# Nanobody swaps against LYR motif-containing protein 2

The target was LYR motif-containing protein 2 from Bdelloidea.

Target sequence: MNQLSLKHFIVRSQVVALYRDIMRTLLKIDDQDYRKEMREWARTEFNRCRKLTDLGEIRTQVALGRRHLNELKLTMQMAS

Starting nanobody, numbered sequentially along the chain: QVQLVESGGGSVQAGGSLRLSCAASGYTASDYTTGWFRQAPGKEREGVAALNGVLGKTYYADSVKGRFTVSLDNAKNTVYLQMNSLKPEDTALYYCAAVDFPPRSPLDPGEYDYWGQGTQVTVSA

A model of the two together, with the target as the first chain:
Amino acid sequence: MNQLSLKHFIVRSQVVALYRDIMRTLLKIDDQDYRKEMREWARTEFNRCRKLTDLGEIRTQVALGRRHLNELKLTMQMAS
Amino acid sequence: QVQLVESGGGSVQAGGSLRLSCAASGYTASDYTTGWFRQAPGKEREGVAALNGVLGKTYYADSVKGRFTVSLDNAKNTVYLQMNSLKPEDTALYYCAAVDFPPRSPLDPGEYDYWGQGTQVTVSA
Repeated sequence: MNQLSLKHFIVRSQVVALYRDIMRTLLKIDDQDYRKEMREWARTEFNRCRKLTDLGEIRTQVALGRRHLNELKLTMQMAS
Repeated sequence: QVQLVESGGGSVQAGGSLRLSCAASGYTASDYTTGWFRQAPGKEREGVAALNGVLGKTYYADSVKGRFTVSLDNAKNTVYLQMNSLKPEDTALYYCAAVDFPPRSPLDPGEYDYWGQGTQVTVSA
């Protein structure tokens, strides 16, 4: 019971950290309309992820979000 | 594992209506952006409509605005394209496509990762 709660706390902290990193990266998008859309999208996905209770689902979403973030960062570096 | 299957194509006279279906499997359509594209003989594939399943936002090409409506049925995991007031120039092979990240250009086929096989729409004068 306590160990499962600790694992849930750790994974949820990873979700919060990922969300902050995504929002920081989105500030760098030049196109104001697309930046606004991406921030709205990221906020929606973050709020959905916070409602998840299954640890495996949460870990899957964190892994997917990190992949998308890395791809976004690379695309933005190459475009500049 | 990701599959998209279009259906609902056919022949209709000008002014008529058709509803195309894009049945998604292997993913949840409300987590993706779905685009509808068409290709007439001798022409490049062009974007017609798109739906961001997460935000509910829709996008339309100027040539179809007011005539076509894109929608999602979550229960059936299916995206629809309602085509009204059809014109002969709407004749084309119609494709649905999907991507799990909001595209910068929702009507650009290059933004999409997964594609269906297409369904033919023919509009007679």

Nothing was measured in a lab: the structures were predicted, and each effect was called from a computed assessment of the interface.

## The binder loops around target Y34, W41 and H68

The first candidate, V54I/R104Y, was predicted to weaken binding relative to the starting nanobody, which served as the baseline. Binder V54 in CDR2 had rested against target W41 and T44, and binder R104 in CDR3 against target Y34. The candidate could not be placed on the target with confidence, so there were no new contacts to interpret, and neither swap could be singled out.

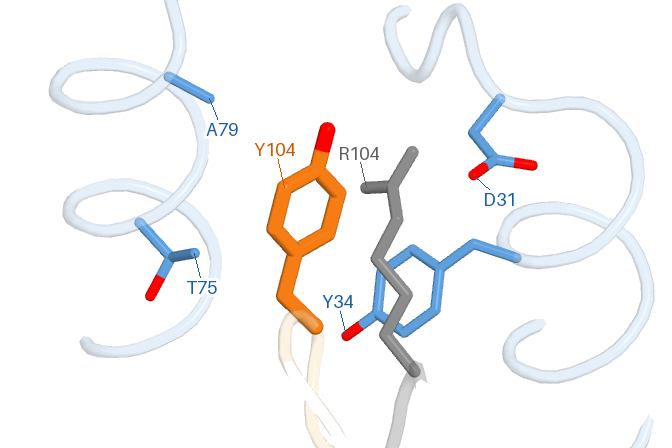
Binder swap R104Y near target D31 and Y34, with the old side chain in gray, the new one in orange and target residues in blue. Each close-up shows one of several predicted models, with close polar atoms joined by dashes; the text counts only contacts that most of the models share.

F101Y, in CDR3, was computed to be strongly unfavorable. Binder F101 had sat among target M38, W41 and H68, whereas the tyrosine version had no reliable binding geometry. The swap added only a hydroxyl, which suggested that this largely nonpolar site lacked either the room or a hydrogen-bond partner for it.

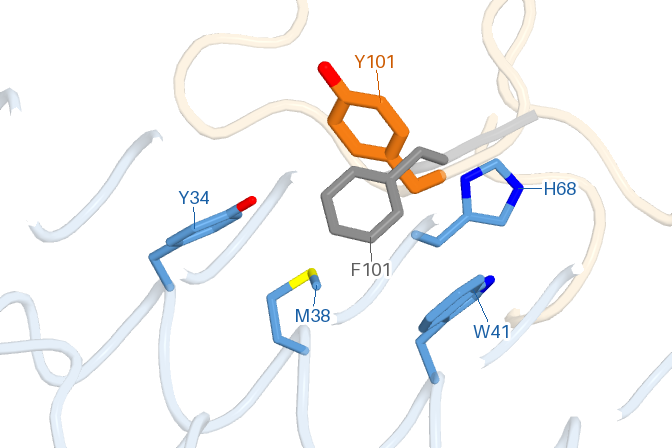
Binder swap F101Y among target Y34, M38, W41 and H68.

D31G/P103F was predicted to weaken binding greatly. Binder D31 in CDR1 had lain near the like-charged target E45, and binder P103 in CDR3 had only grazed target Y34. No dependable complex emerged. Removing a repulsive charge would ordinarily help, so the cost may have come from glycine's flexibility or from trading a rigid proline for a bulky aromatic residue.

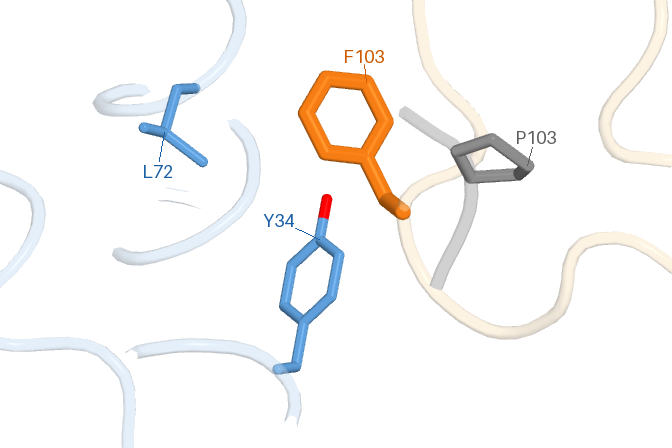
Binder swap P103F, laid onto the baseline pose beside target Y34 and L72.

The single CDR3 swap P102Y was computed to be unfavorable. Binder P102 had fitted its ring against target M38 and W41 while its backbone hydrogen-bonded to target Y34. With tyrosine, the nanobody's placement became uncertain. Proline probably supplied both a compact nonpolar surface and a restrained backbone that positioned the hydrogen bond.

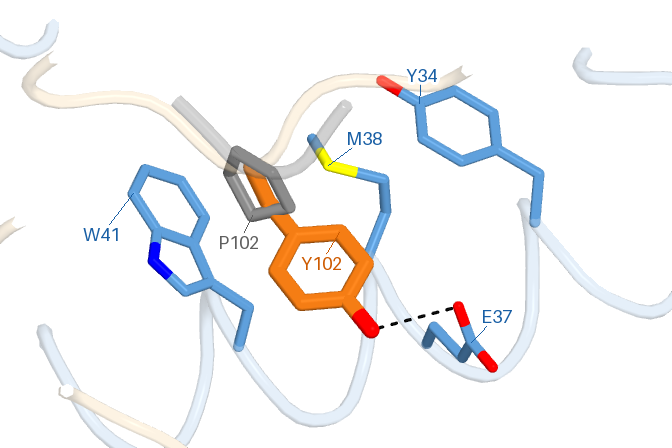
Binder swap P102Y with target Y34, E37, M38 and W41.

For N52A/P102W, the prediction was much weaker binding. Binder N52 in CDR2 had made only glancing contact with target E37, while binder P102 had been seated on target M38 and W41. The new complex was too uncertain to read. A poor fit for tryptophan would agree with the tyrosine result, although the alanine could also have contributed.

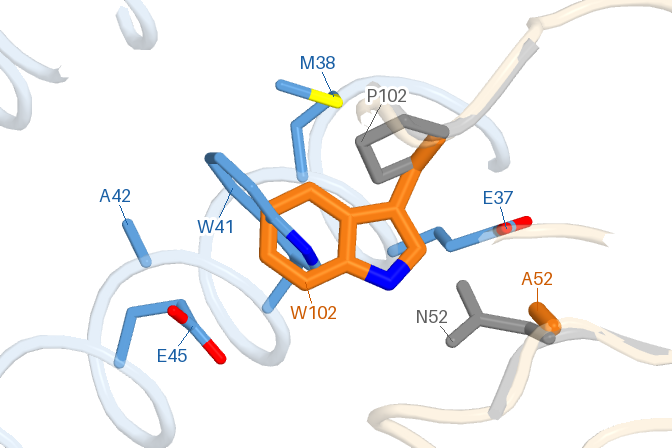
Binder swaps N52A/P102W, overlaid on the baseline pose near target E37, M38 and W41.

D100Q/P103Q, both in CDR3, was computed to be highly unfavorable. Binder D100 had formed a salt bridge with target R67 and a hydrogen bond with target H68, and binder P103 had brushed target Y34. The glutamines removed a negative charge and a backbone restraint together. Either loss might explain why no trustworthy arrangement was found.

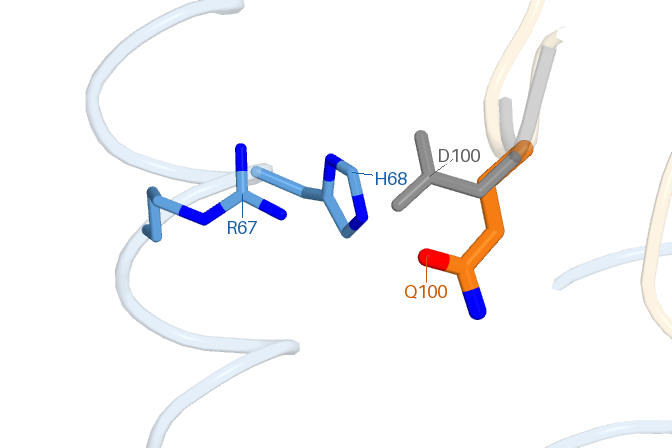
Binder swap D100Q, superimposed on the baseline pose with target R67 and H68.

## The target helix from E37 to E45

K57N, in CDR2, left predicted binding essentially unchanged. Binder K57 had made a salt bridge with target E40, whereas the shorter, neutral asparagine only skimmed target E37. The bridge therefore seemed dispensable, perhaps because water competes well for charged groups at a protein surface. The swap was not kept.

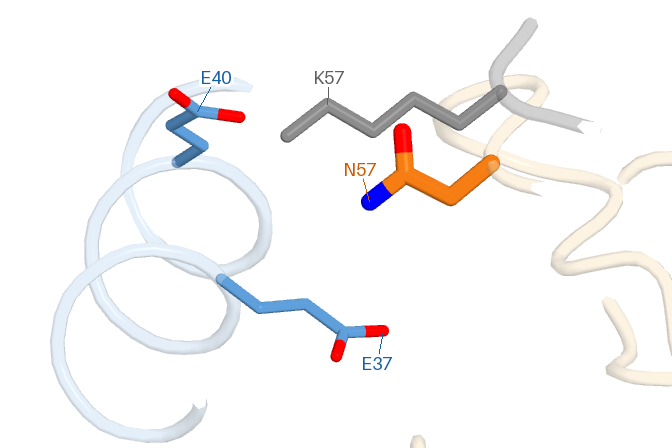
Binder swap K57N beside target E37 and E40.

V54N/P102L was predicted to weaken binding sharply. Binder V54 had leaned on target W41 and T44, and binder P102 on target M38 and W41, so both swaps altered partners of the same tryptophan. The candidate had no convincing placement. Asparagine's polarity and the loss of proline's ring were both plausible causes.

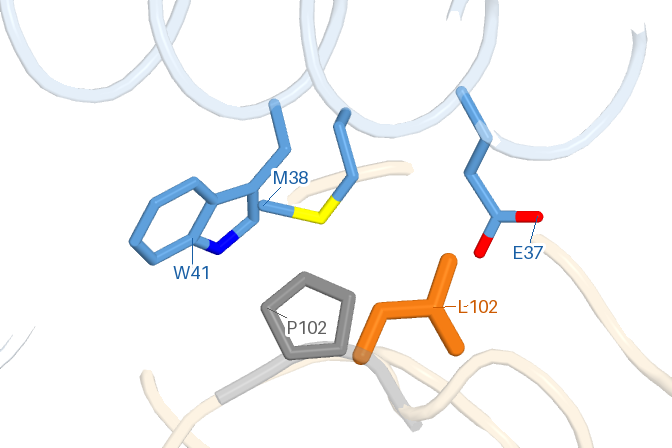
Binder swap P102L, laid onto the baseline pose against target E37, M38 and W41.

L55V, in CDR2, was computed to be favorable. Binder L55 had spread across target E37, E40 and W41. Valine stayed on target E40 and W41 but withdrew from target E37, against which binder K57 now packed. The shorter side chain may have preserved the useful nonpolar contact while letting its neighbors settle against the helix. This candidate became the baseline.

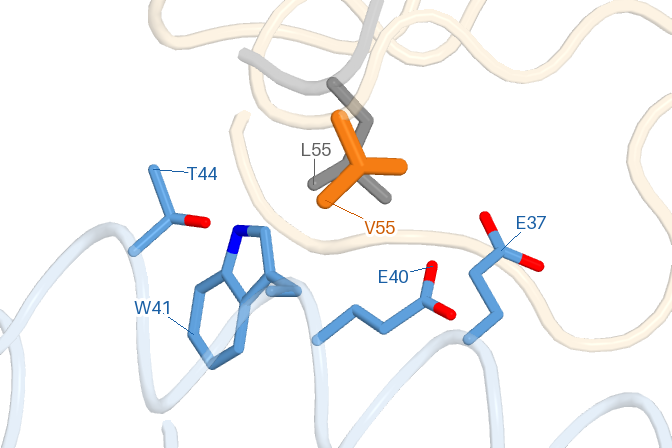
Binder swap L55V facing target E37, E40, W41 and T44.

## CDR1 and CDR3 opposite target Y34, E45 and H68

Added to that baseline, D31S/F101L was predicted to strengthen binding. Binder S31 made no steady target contact, but it removed the negative charge near target E45. Binder F101 had by then been touching target M38, W41, H68 and L72, and leucine gave up target M38, kept the rest and reached target E71. Binder D100 also lost its salt bridge to target R67.

Relief of repulsion, a better fit for the flexible leucine, or both could have produced the gain. The two swaps were carried forward together.

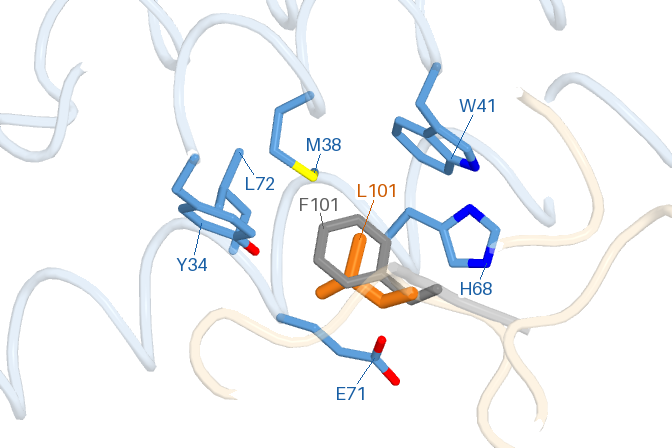
Binder swap F101L among target M38, W41, H68, E71 and L72.

R104H, in CDR3, was computed to be neutral. In this baseline, binder R104 lay against target Y34 and formed a salt bridge with target D30. Histidine stayed on target Y34 and, in place of the bridge, touched and hydrogen-bonded to target D31. One polar contact apparently stood in for another, and arginine was retained.

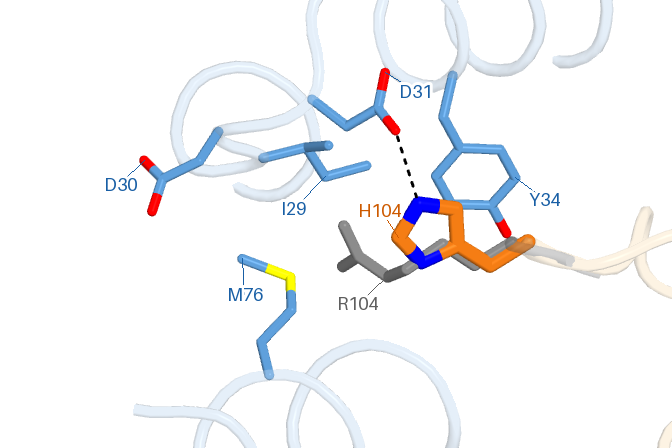
Binder swap R104H near target D30, D31 and Y34.

## CDR2 and CDR3 across target E37, W41 and H68

V55Y/P103F was predicted to weaken binding by a large margin. Binder V55 had been resting on target E40 and W41, with binder P103 just reaching target Y34. The candidate's position was too doubtful to assign contacts. Tyrosine added bulk where trimming had helped, and P103F had already appeared in an unfavorable pair, so both swaps were suspect.

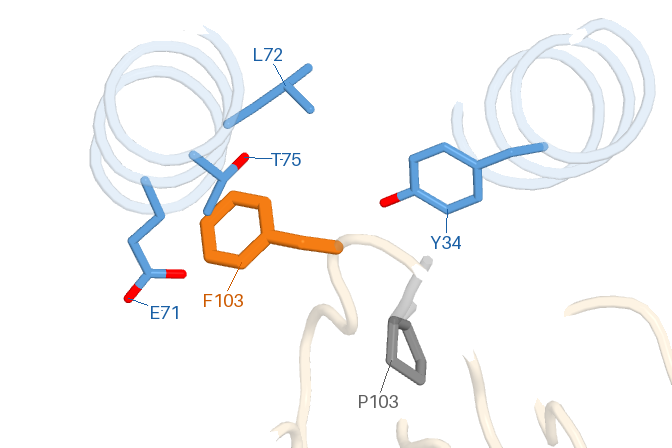
Binder swap P103F, overlaid on the baseline pose with target Y34, E71, L72 and T75.

The pair Y59W/L101I was computed to be very unfavorable. In CDR2, binder Y59 had hydrogen-bonded to target E37, which tryptophan merely lay against, and binder K57 lost its packing there. In CDR3, isoleucine kept target H68 but lost leucine's contacts with target W41, E71 and L72. Isoleucine branches closer to the backbone and may have been the wrong shape for this site, though its effect was not separated from the tryptophan's.

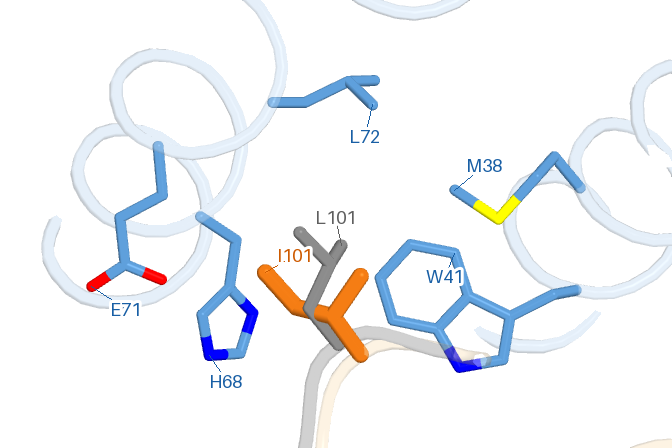
Binder swap L101I with target W41, H68, E71 and L72.

N52S, in CDR2, was predicted to weaken binding. Binder N52 hydrogen-bonded to target E37 in this baseline, and serine did too, but the surrounding contacts shifted. Binder V54 came off target T44, binder V55 moved from target W41 to target E37, and binder K57 no longer packed against that glutamate. Binder D100 gained hydrogen bonding to target W41, evidently without making up the difference. Holding the bond with a shorter side chain may have pulled CDR2 away from its nonpolar contacts.

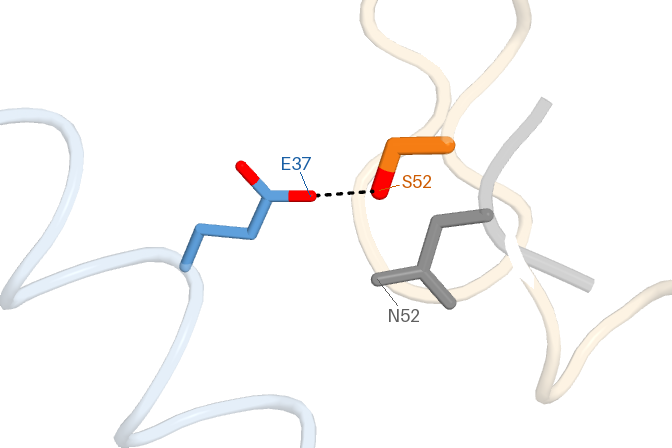
Binder swap N52S beside target E37.

## The CDR3 loop and its flanks

With D100N/R104F, the computed effect was strongly unfavorable. Binder D100 had touched and hydrogen-bonded to target H68 while lying near the like-charged target E71, and binder R104 had engaged target D30 and Y34. No reliable complex was obtained. Any relief from neutralizing the aspartate was apparently outweighed by a poorer interaction with the histidine, the loss of the arginine, or both.

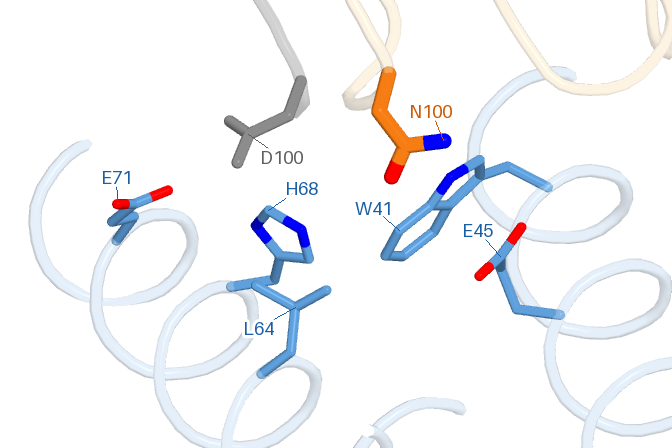
Binder swap D100N near target W41, H68 and E71.

V99I/D108R was predicted to strengthen binding. Neither CDR3 position made steady contact with the target before or after, and the only contact change noted was that binder L101 left target E71. The contacts did not explain the gain. Isoleucine might have supported the loop's shape, or replacing an acid with a base might have suited the acidic target surface from a distance. Both swaps entered the baseline.

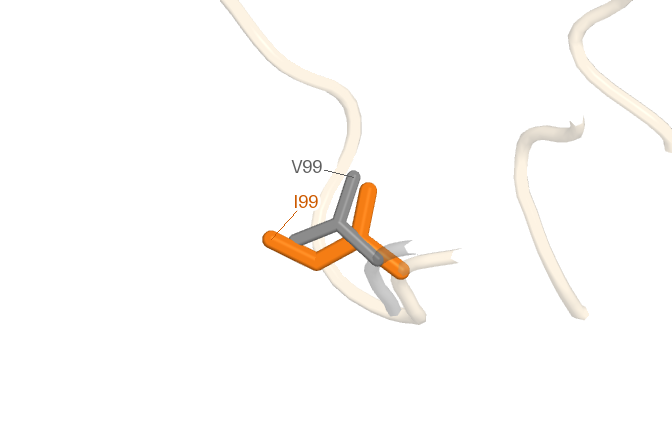
Binder swap V99I, with no target residue close enough to be drawn.

## The polar contacts at target E37 and H68

Y59V, in CDR2, made no appreciable difference to predicted binding. Binder Y59 had hydrogen-bonded to target E37, while valine had no lasting contact with the target. Binder K57 formed a salt bridge with the same glutamate, which may have compensated. The baseline kept its tyrosine.

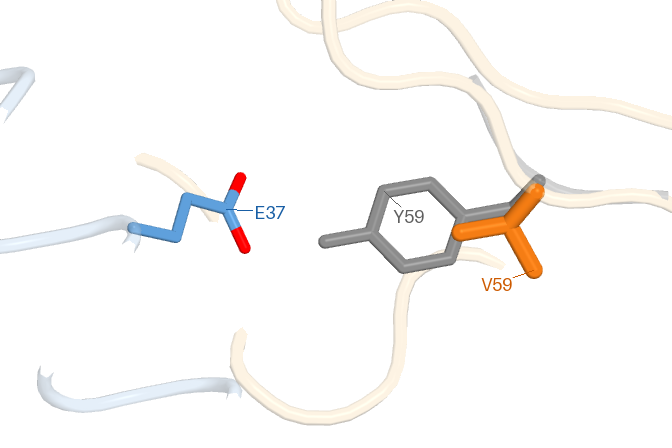
Binder swap Y59V opposite target E37.

N52H was computed to be highly unfavorable. The hydrogen bond from binder N52 to target E37 gave way to a marginal contact. Binder K57 exchanged its packing against target E37 for a salt bridge, binder V55 lost target W41, and binder L101 lost target L72. Since the smaller serine had also been unfavorable, asparagine's particular length and shape seemed to matter for keeping the neighboring residues seated.

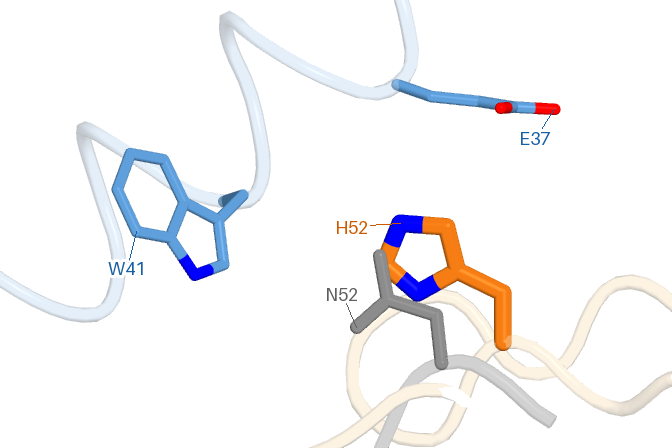
Binder swap N52H with target E37 and W41.

D100N/P102E, in CDR3, was predicted to weaken binding severely. Binder D100 had held target H68, and binder P102 had combined its backbone bond to target Y34 with packing against target M38 and W41. The candidate could not be positioned reliably. Glutamate probably loosened the loop and brought charge to a nonpolar patch near target E37, but the asparagine may have shared the cost.

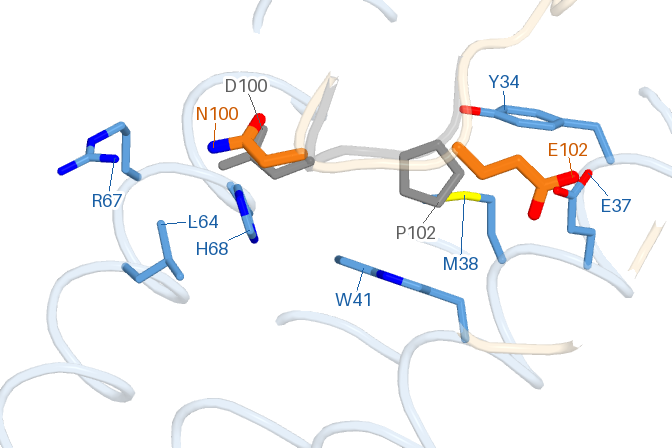
Binder swaps D100N/P102E, laid onto the baseline pose with target Y34, E37, M38, W41 and H68.

## The whole interface

The best design carried D31S/L55V/V99I/F101L/D108R. It was computed to be far more favorable than the starting nanobody, and its interface was predicted with moderate confidence.

Final sequence: QVQLVESGGGSVQAGGSLRLSCAASGYTASSYTTGWFRQAPGKEREGVAALNGVVGKTYYADSVKGRFTVSLDNAKNTVYLQMNSLKPEDTALYYCAAIDLPPRSPLRPGEYDYWGQGTQVTVSA

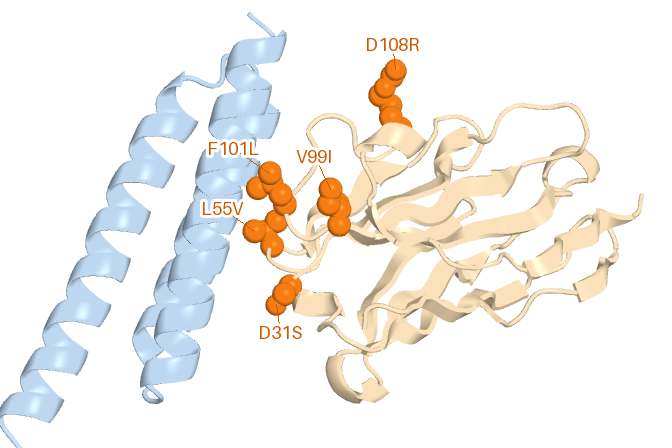
The whole final complex, with the target in pale blue, the binder in pale orange and the side chains that differ from the start as orange spheres.

The predictions favored a binder that surrounded target W41 with modestly sized nonpolar side chains. In CDR2, these were binder V54, which also reached target T44 and E45, and binder V55, where valine outperformed leucine as a single swap. In CDR3, binder L101 spanned target W41, H68 and L72, while binder P102 covered target M38 and W41 and bonded through its backbone to target Y34.

Around that core, the predictions favored asparagine at binder position 52 for its hydrogen bond to target E37. They also supported keeping binder D100, against target H68, and binder P103, although those were only changed in pairs. Binder K57, Y59 and R104 were more forgiving, accepting asparagine, valine and histidine respectively. Removing acidic residues at binder positions 31 and 108 accompanied gains, as might be expected at a glutamate-rich site, but neither swap was isolated.

The clearest things to avoid were tyrosine at binder position 101 or 102 and serine or histidine at binder position 52. Paired swaps also cast doubt on other replacements of binder P102, on changes to binder V54, on isoleucine at position 101 and on aromatic bulk at positions 55 and 103. Overall, the predictions favored preserving the close fit around target W41 over keeping any particular salt bridge.